# Mutational analysis of a minibinder against a bacterial tetratricopeptide repeat protein

The target is a bacterial tetratricopeptide repeat protein.

Target sequence: MEMNEQLHQKIVKLCEEGDQFAELQQMSEAIAFYQRALELVPEPKEKWSAATWIYGTLGDTYFLIKNYEDAIRSLEYALKCPDGNENPFLLLRLGESFYELGEFEKAKAYLYKAYQIEDYKIFFQEDDKYFKLIIELI

Starting minibinder sequence: MSDELLTVEEAVDLLEEYAGEDDDEDLEELVEYFSELAEEDPDEEVEITEEEFEELFASRQYRRKARVFVRRFGPIYGLKMFADFAREVR

Folding the sequences together gives this model.
């Protein structure tokens, strides 16, 4: 599946601008640029790898500012996009977001899926509480 | 037919060559990520060919984008996601 080169470059540029703001800890601006990039992705959006990246990045950014509800919404869309449902980093962030909302059975399911793909190493940079939730399943 | 996929060690060699020529901080950071992986498994395949690597990393914009993908999603999955994102032009 291919998109027009000029459209693709515009999407890439908007994502790059969002990344620059995120590096400056200006997360509201970053989110706005990612959302603008997502608007340019052709319908149906879930057929494009660009959507996997943009929804995943939005979910990660929402998680970092502790907006776990929007993180879940974005990450669930990313899982429907190309290769999204097998991406352990998306599964990790989704599980962590459910954990933070007290949805522990859902958190356990997604965190365990991430563990099954990447082992405990994916938890290295994460709060210990997330791995501790699934340790009984190992 | 496509060229063979790069190994992690081959990716490090290419990244070091490009980083040295251009004094590029994004590429230097990528070298660090892939070198750590190469210490454990230098023969592991990354999900791009040498031809794709050269095409993608010729662009400063794409070098920066690749660094963001790798930093966020790790060297193997991050690079795969970056390449898939870039391939949608083709």
């Amino acid at each position: 599946m291919e998109m027009n080169e000029q459209l693709h470059q515009k999407i890439v540029k908007l994502c790059e601008e969002g990344d620059q703001f995120a590096e400056l800890q200006q997360m509201s601006e970053a989110i706005a640029f990612y959302q603008r990039a997502l608007e340019l992705v052709p319908e149906p959006k879930e057929k494009w790898s660009a959507a996997t990246w943009i929804y995943g990045t939005l979910g990660d950014t929402y998680f970092l500012i502790k907006n776990y509800e929007d993180a879940i919404r974005s990450l669930e869309y990313a899982l429907k996009c190309p290769d999204g449902n097998e991406n352990p980093f998306l599964l990790l962030r989704l599980g962590e977001s459910f954990y933070e909302l007290g949805e522990f059975e859902k958190a356990k399911a997604y965190l365990y899926k991430a563990y099954q793909i990447e082992d405990y190493k994916i938890f290295f940079q994460e709060d210990d509480k997330y791995f501790k939730l699934i340790i009984e399943l190992i | 037919m496509s060229d063979e996929l790069l190994t992690v060690e081959e990716a490090v060699d290419l990244l070091e060559e490009y980083a040295g020529e251009d004094d590029d901080e994004d590429l230097e950071e990528l070298v660090e990520y892939f070198s750590e992986l190469a210490e454990e498994d230098p023969d592991e395949e990354v999900e791009i060919t040498e031809e794709e690597f050269e095409e993608l990393f010729a662009s400063r914009q794409y070098r920066r984008k690749a660094r963001v993908f790798v930093r966020r999603f790790g060297p193997i999955y991050g690079l795969k996601m970056f390449a898939d994102f870039a391939r949608e032009v083709r």

Nothing here is measured in a laboratory: the structures and the outcomes alike are computational predictions.

## 1. Mutant Q61M/D84E

If Q61M/D84E is introduced, the predicted verdict for binding is no change. At position 61, in the binder's fourth helix, methionine rests against target Val12 as glutamine does. At position 84, in the fifth helix, glutamate is longer than aspartate but still places a negative charge near target Asp83. The mutant thus preserves both the packing and the likely repulsion, and the starting design remains the parent sequence.

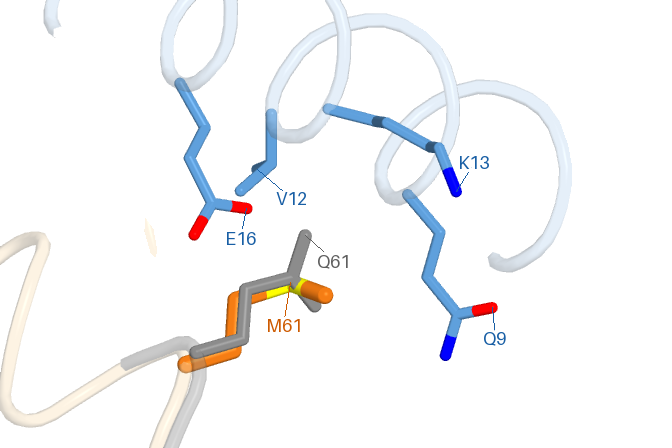
Q61M near target Gln9, Val12, Lys13 and Glu16, with the old side chain in gray, the new one in orange and target residues in blue. Here and below, any dashes link polar atoms that lie close in one sampled model; only those that persist from model to model count as bonds in the text.

## 2. Mutant L37Y/D84N

With L37Y/D84N, the binder is predicted to hold the target more firmly. Leu37, in the binder's second helix, has no stable contact with the target, whereas tyrosine hydrogen-bonds to target Glu118 and lies against Lys121. Binder Asp41 also gains a salt bridge to that lysine. At position 84, asparagine keeps the shape of aspartate without its charge, turning a like-charge encounter with target Asp83 into a hydrogen bond. Either mutation could account for the gain, and both enter the parent sequence.

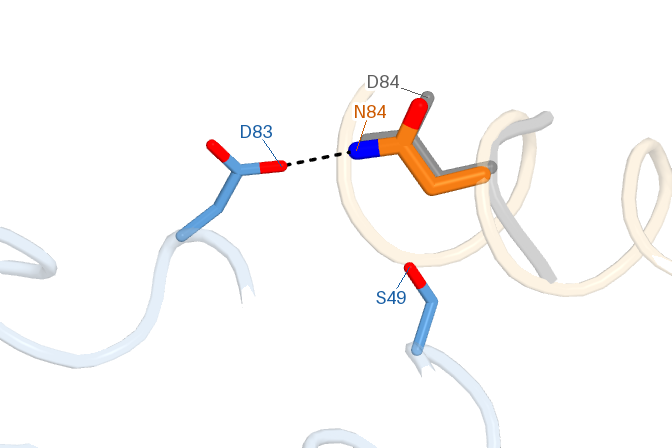
D84N with target Ser49 and Asp83.

## 3. Mutant D41Q/R72K

With D41Q/R72K in place, modelled binding is about the same as for the parent sequence. Glutamine at binder loop position 41 gives up the salt bridge to target Lys121 and only grazes it. In the fourth helix, binder Arg72 pairs with target Asp19 and Asp60; lysine keeps the bridge to Asp60 and settles against Trp53 and Thr57. Retaining a positive charge beside Asp60 may be sufficient, although the mutations could also offset each other. Neither is kept.

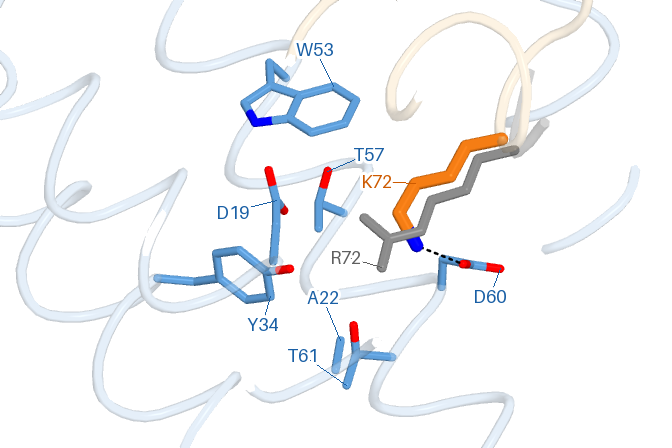
R72K among target Asp19, Ala22, Tyr34, Trp53, Thr57, Asp60 and Thr61.

## 4. Mutant Y37N

In a word, the prediction for Y37N is neutral. The shorter asparagine loses the tyrosine's hydrogen bond to target Glu118 and scarcely reaches Lys121. That lysine exchanges one binder partner, Asp41, for another, Glu40, while binder Arg90 loses contact with target Glu2. The tyrosine's contacts therefore appear dispensable, perhaps because nearby acidic residues can substitute for one another around Lys121. The parent sequence retains Tyr37.

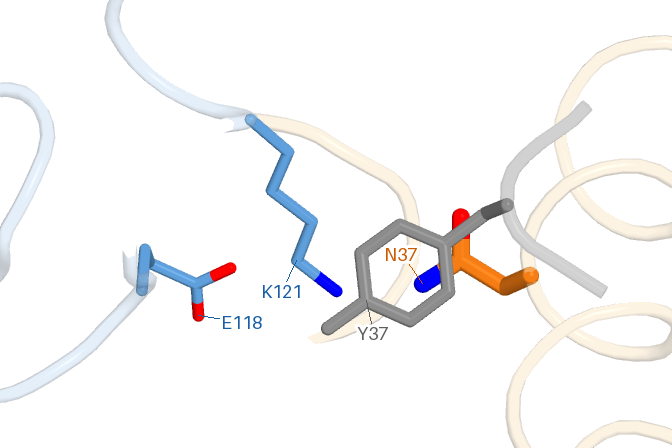
Y37N with target Glu118 and Lys121.

## 5. Mutant V68W/R72S

Introducing V68W/R72S is expected to impair binding. In the parent sequence, binder Val68 sits against target Trp53, and Arg72, a helical turn away, forms salt bridges with target Asp19 and Asp60. The mutant yields no reliable bound arrangement, so its contacts cannot be described. Tryptophan may be too bulky for the space valine occupies, and serine is too short and uncharged to replace arginine, but these effects cannot be separated. Both mutations are discarded.

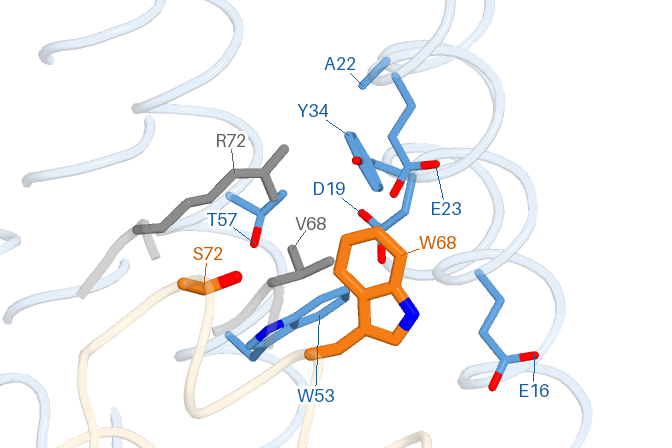
V68W/R72S with target Glu16, Asp19, Ala22, Glu23, Tyr34, Trp53 and Thr57.

## 6. Mutant F69M/V89G

With F69M/V89G, the binder's predicted grip on the target is firmer. Methionine at position 69, in the fourth helix, packs against target Trp53 as phenylalanine does. Near the end of the fifth helix, glycine relinquishes most of the contact that Val89 makes with target Glu5 and His8, and binder Arg90 leaves target Glu2.

The contacts alone do not explain the improvement. A flexible methionine might fit the tryptophan ring more comfortably, or removing the valine might let the helix end settle differently. The mutations are carried forward together.

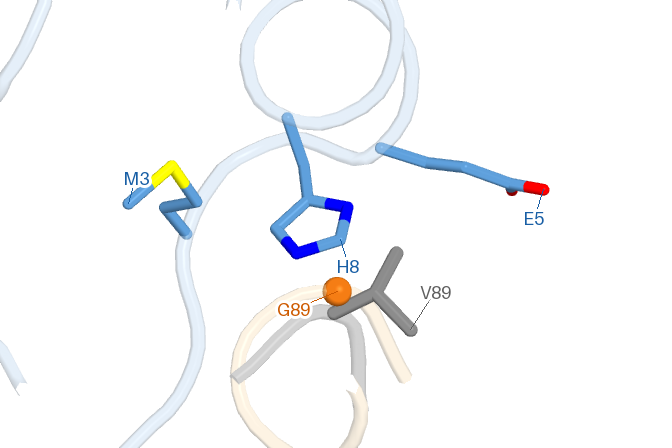
V89G with target Met3, Glu5 and His8.

## 7. Mutant K65A

With K65A in place, computed binding is stronger than for the parent sequence. Lys65, in the binder's fourth helix, forms a salt bridge with target Asp19 and leans on Trp53. Alanine maintains neither contact, but binder Tyr62 now packs against target His8.

One plausible reading is that a short, helix-favoring side chain lets the helix seat better, while binder Arg72 already supplies a countercharge for Asp19. A salt bridge in a model is evidently no guarantee that the residue making it is the best choice. Ala65 joins the parent sequence.

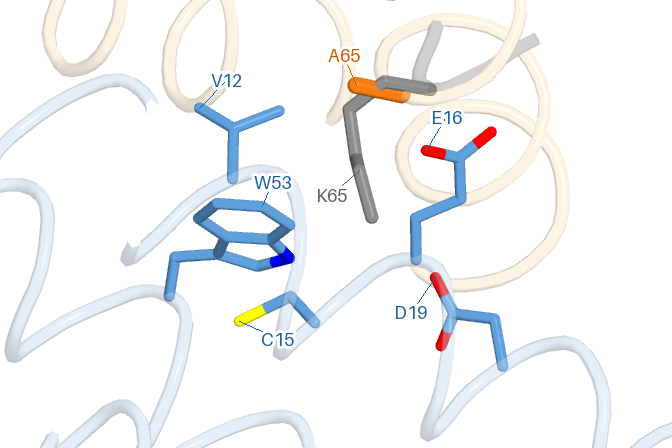
K65A with target Val12, Cys15, Glu16, Asp19 and Trp53.

## 8. Mutant R72Q

Put in a single word, the predicted result of R72Q is worse. Binder Arg72 forms salt bridges with target Asp19 and Asp60, hydrogen-bonds to Thr57, and packs against Thr57 and Asp60. Glutamine can still hydrogen-bond to Thr57 and Asp60, but it cannot balance the charge of this acidic patch. Together with the tolerated lysine mutant and the impaired serine mutant, each of which carries a second mutation, this suggests that position 72 needs a positive charge. Arginine stays.

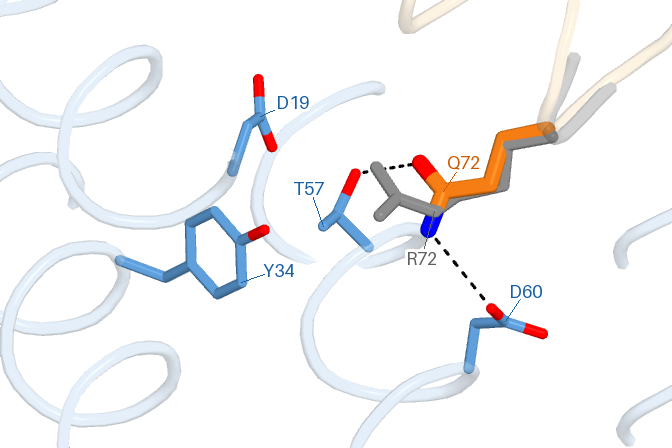
R72Q with target Asp19, Tyr34, Thr57 and Asp60.

## 9. Mutant Y37P

If Y37P is introduced, the predicted verdict is a severe impairment, and the binder can no longer be placed on the target with confidence. In the current parent sequence, binder Tyr37 only brushes target Glu118 and Lys121, and asparagine is tolerated at this position, so lost side-chain contacts are an unlikely cause. Proline lacks the backbone hydrogen-bond donor that a helix requires, and probably distorts the second helix and the fold it supports. The mutation is rejected.

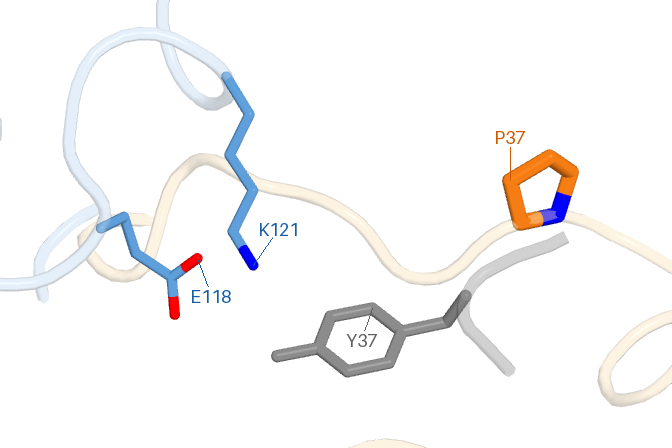
Y37P, laid onto the parent sequence's pose, with target Glu118 and Lys121.

## 10. Mutant K80W

With K80W, the binder is expected to hold the target less firmly. Lys80, in the binder's fifth helix, both lies against target Asp83 and forms a salt bridge with it. Tryptophan packs against Asp83 and Glu86 but offers neither acid a countercharge, which probably explains the decline.

Its bulk may also shift the interface: binder Gln61 leaves target Val12, and binder Arg72 trades its hydrogen bond to target Thr57 for one to Tyr34. The parent sequence keeps Lys80.

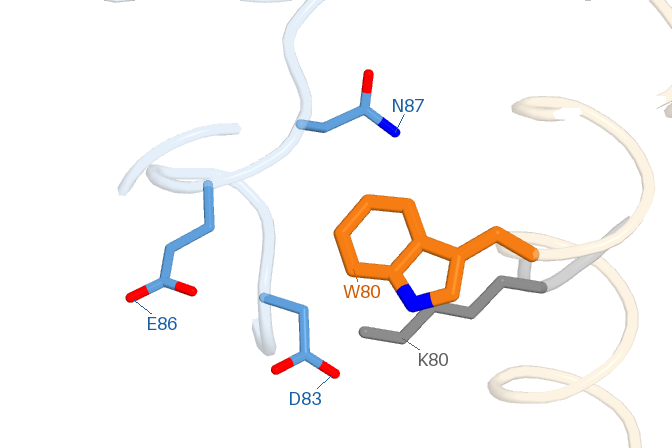
K80W with target Asp83, Glu86 and Asn87.

## 11. Mutant R67K

With R67K in place, predicted binding is weaker than for the parent sequence. Arg67, in the binder's fourth helix, forms a salt bridge with target Glu23, whereas lysine finds no lasting partner. A new hydrogen bond from binder Tyr37 to target Lys121 does not compensate. Because the charge is conserved, the likely difference is arginine's longer reach and its broad guanidinium group, which pairs well with a carboxylate. Arg67 is retained.

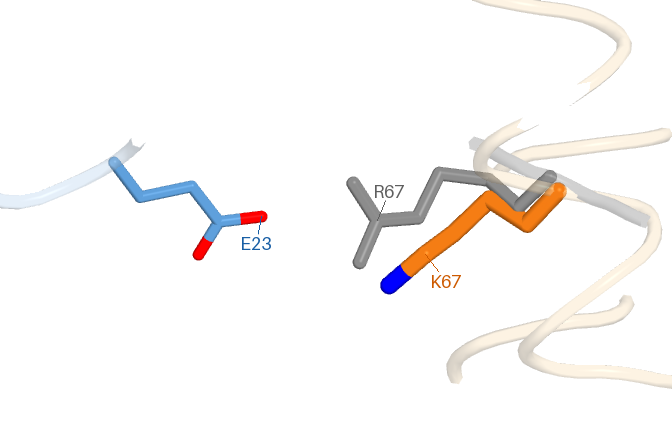
R67K with target Glu23.

## 12. Mutant L56F

The one-word prediction for L56F is better. Position 56 lies in the binder's third helix, and neither leucine nor phenylalanine makes sustained contact with the target. Elsewhere, binder Gln61 gains a hydrogen bond to target Glu16, and binder Met81 loses contact with target Thr52. These shifts do not clearly explain the gain; the larger ring may alter the binder's internal packing and hence the presentation of its interface helices. Phe56 is adopted into the parent sequence.

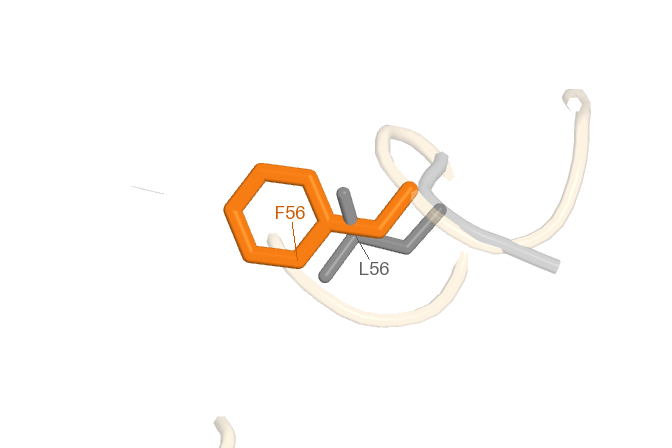
L56F, with no target residue close enough to be drawn.

## 13. Mutant Q61E

Introducing Q61E is predicted to leave binding essentially unchanged. Binder Gln61 packs against target Val12 and hydrogen-bonds to Glu16, while glutamate makes only marginal contact with Val12, Lys13 and Glu16. Binder Arg72 also loses its salt bridge to target Asp19. The tolerance suggests that these interactions, including the recently gained hydrogen bond, are not individually essential. The parent sequence is unaltered.

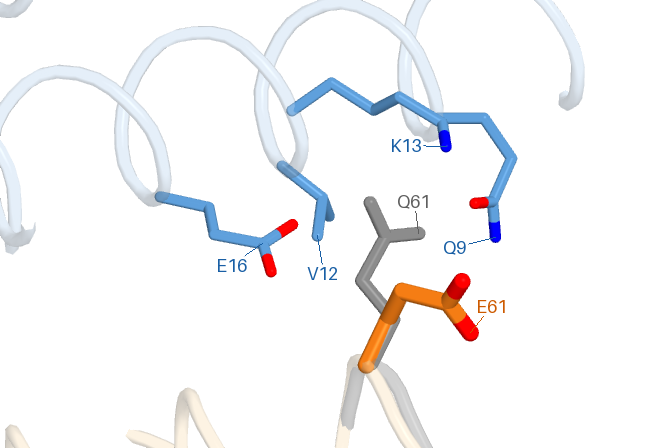
Q61E with target Gln9, Val12, Lys13 and Glu16.

## 14. Mutant Y77S

With Y77S, the modelled binder holds the target about as firmly as before. Tyr77, in the binder's fifth helix, covers target Asn87, Pro88 and Ile117; the small serine makes only glancing contact with Asn87, Pro88 and Glu118. Binder Lys80 meanwhile gains a salt bridge to target Glu86. This may offset the lost packing, or the ring may contribute less than its size implies. The mutation is not carried forward.

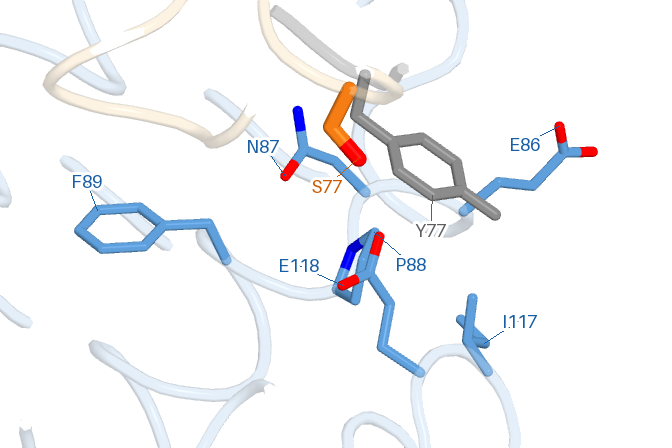
Y77S with target Glu86, Asn87, Pro88, Phe89, Ile117 and Glu118.

## 15. Mutant Q61E/Y77S

With Q61E/Y77S in place, computed binding is again comparable to that of the parent sequence. Binder Glu61 replaces the glutamine's contacts with a negative charge near target Glu16, and binder Ser77 only skims target Asn87, Pro88 and Phe89. Even without the extra Lys80 salt bridge seen for Y77S alone, the combination carries no clear cost, suggesting that both positions are secondary. Gln61 and Tyr77 remain.

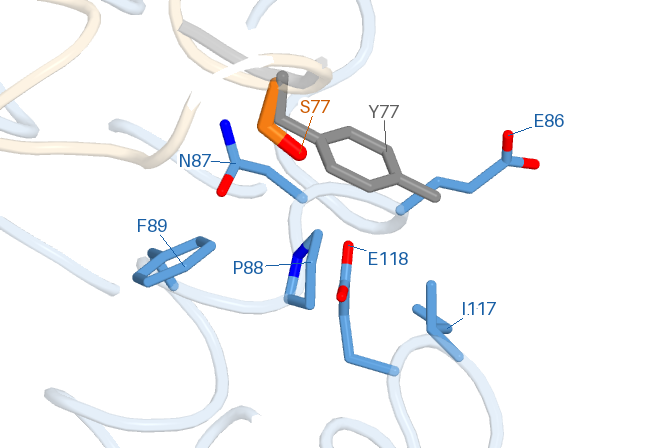
Y77S in the double mutant, with target Glu86, Asn87, Pro88, Phe89, Ile117 and Glu118.

## 16. Mutant A58K

Summed up in a word, the prediction for A58K is neutral. Neither alanine nor lysine at this position in the binder's third helix engages the target consistently. The added positive charge presumably has no effect because it lacks an acidic target partner within reach. The parent sequence keeps Ala58.

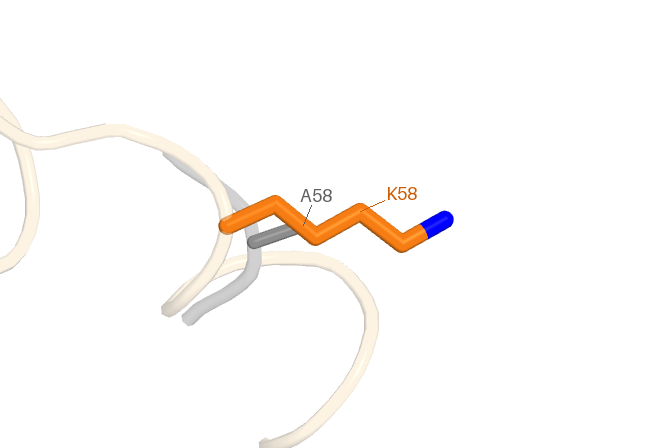
A58K, with no target residue near enough to be shown.

## The resulting design and the target's preferences

The best design is mutant 12, which accumulates L37Y/L56F/K65A/F69M/D84N/V89G. Its predicted binding is far better than that of the starting design, and its interface is modelled with confidence.

Final sequence: MSDELLTVEEAVDLLEEYAGEDDDEDLEELVEYFSEYAEEDPDEEVEITEEEFEEFFASRQYRRAARVMVRRFGPIYGLKMFANFAREGR

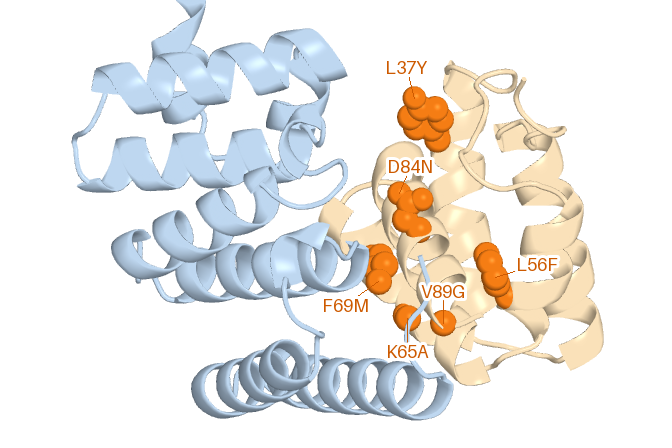
The whole final complex, with the target in pale blue, the binder in pale orange and side chains that differ from the start as orange spheres.

The predictions favor a binder whose fourth and fifth helices present well-placed positive charges to the target's acidic residues. Binder position 67 prefers arginine over lysine opposite Glu23, position 72 calls for a basic side chain beside Asp60, and position 80 suits lysine against Asp83. Next to that same aspartate, the best design carries a neutral, hydrogen-bonding asparagine at binder position 84, although its benefit is not isolated.

The modelled nonpolar interface centers on target Trp53, met by binder Met69, Met81 and Phe85. Phe85 also contacts target His8, Ile11, Val12 and Ala50, while binder Phe73 covers target Gly56, Phe89 and Leu90. Binder Glu88 hydrogen-bonds to target Met3, Ser49 and Ala50, largely through their backbone. Positions 73, 81, 85 and 88 are never mutated, so their importance is inferred from structure alone.

The predictions further favor alanine over lysine at binder position 65 and phenylalanine at position 56, away from the target, and they tolerate the substitutions tried at 58, 61 and 77. They argue against removing the charge at 72 or 80, replacing Arg67 with lysine, combining a bulky residue at 68 with a small one at 72 and, most strongly, placing proline in the second helix at position 37.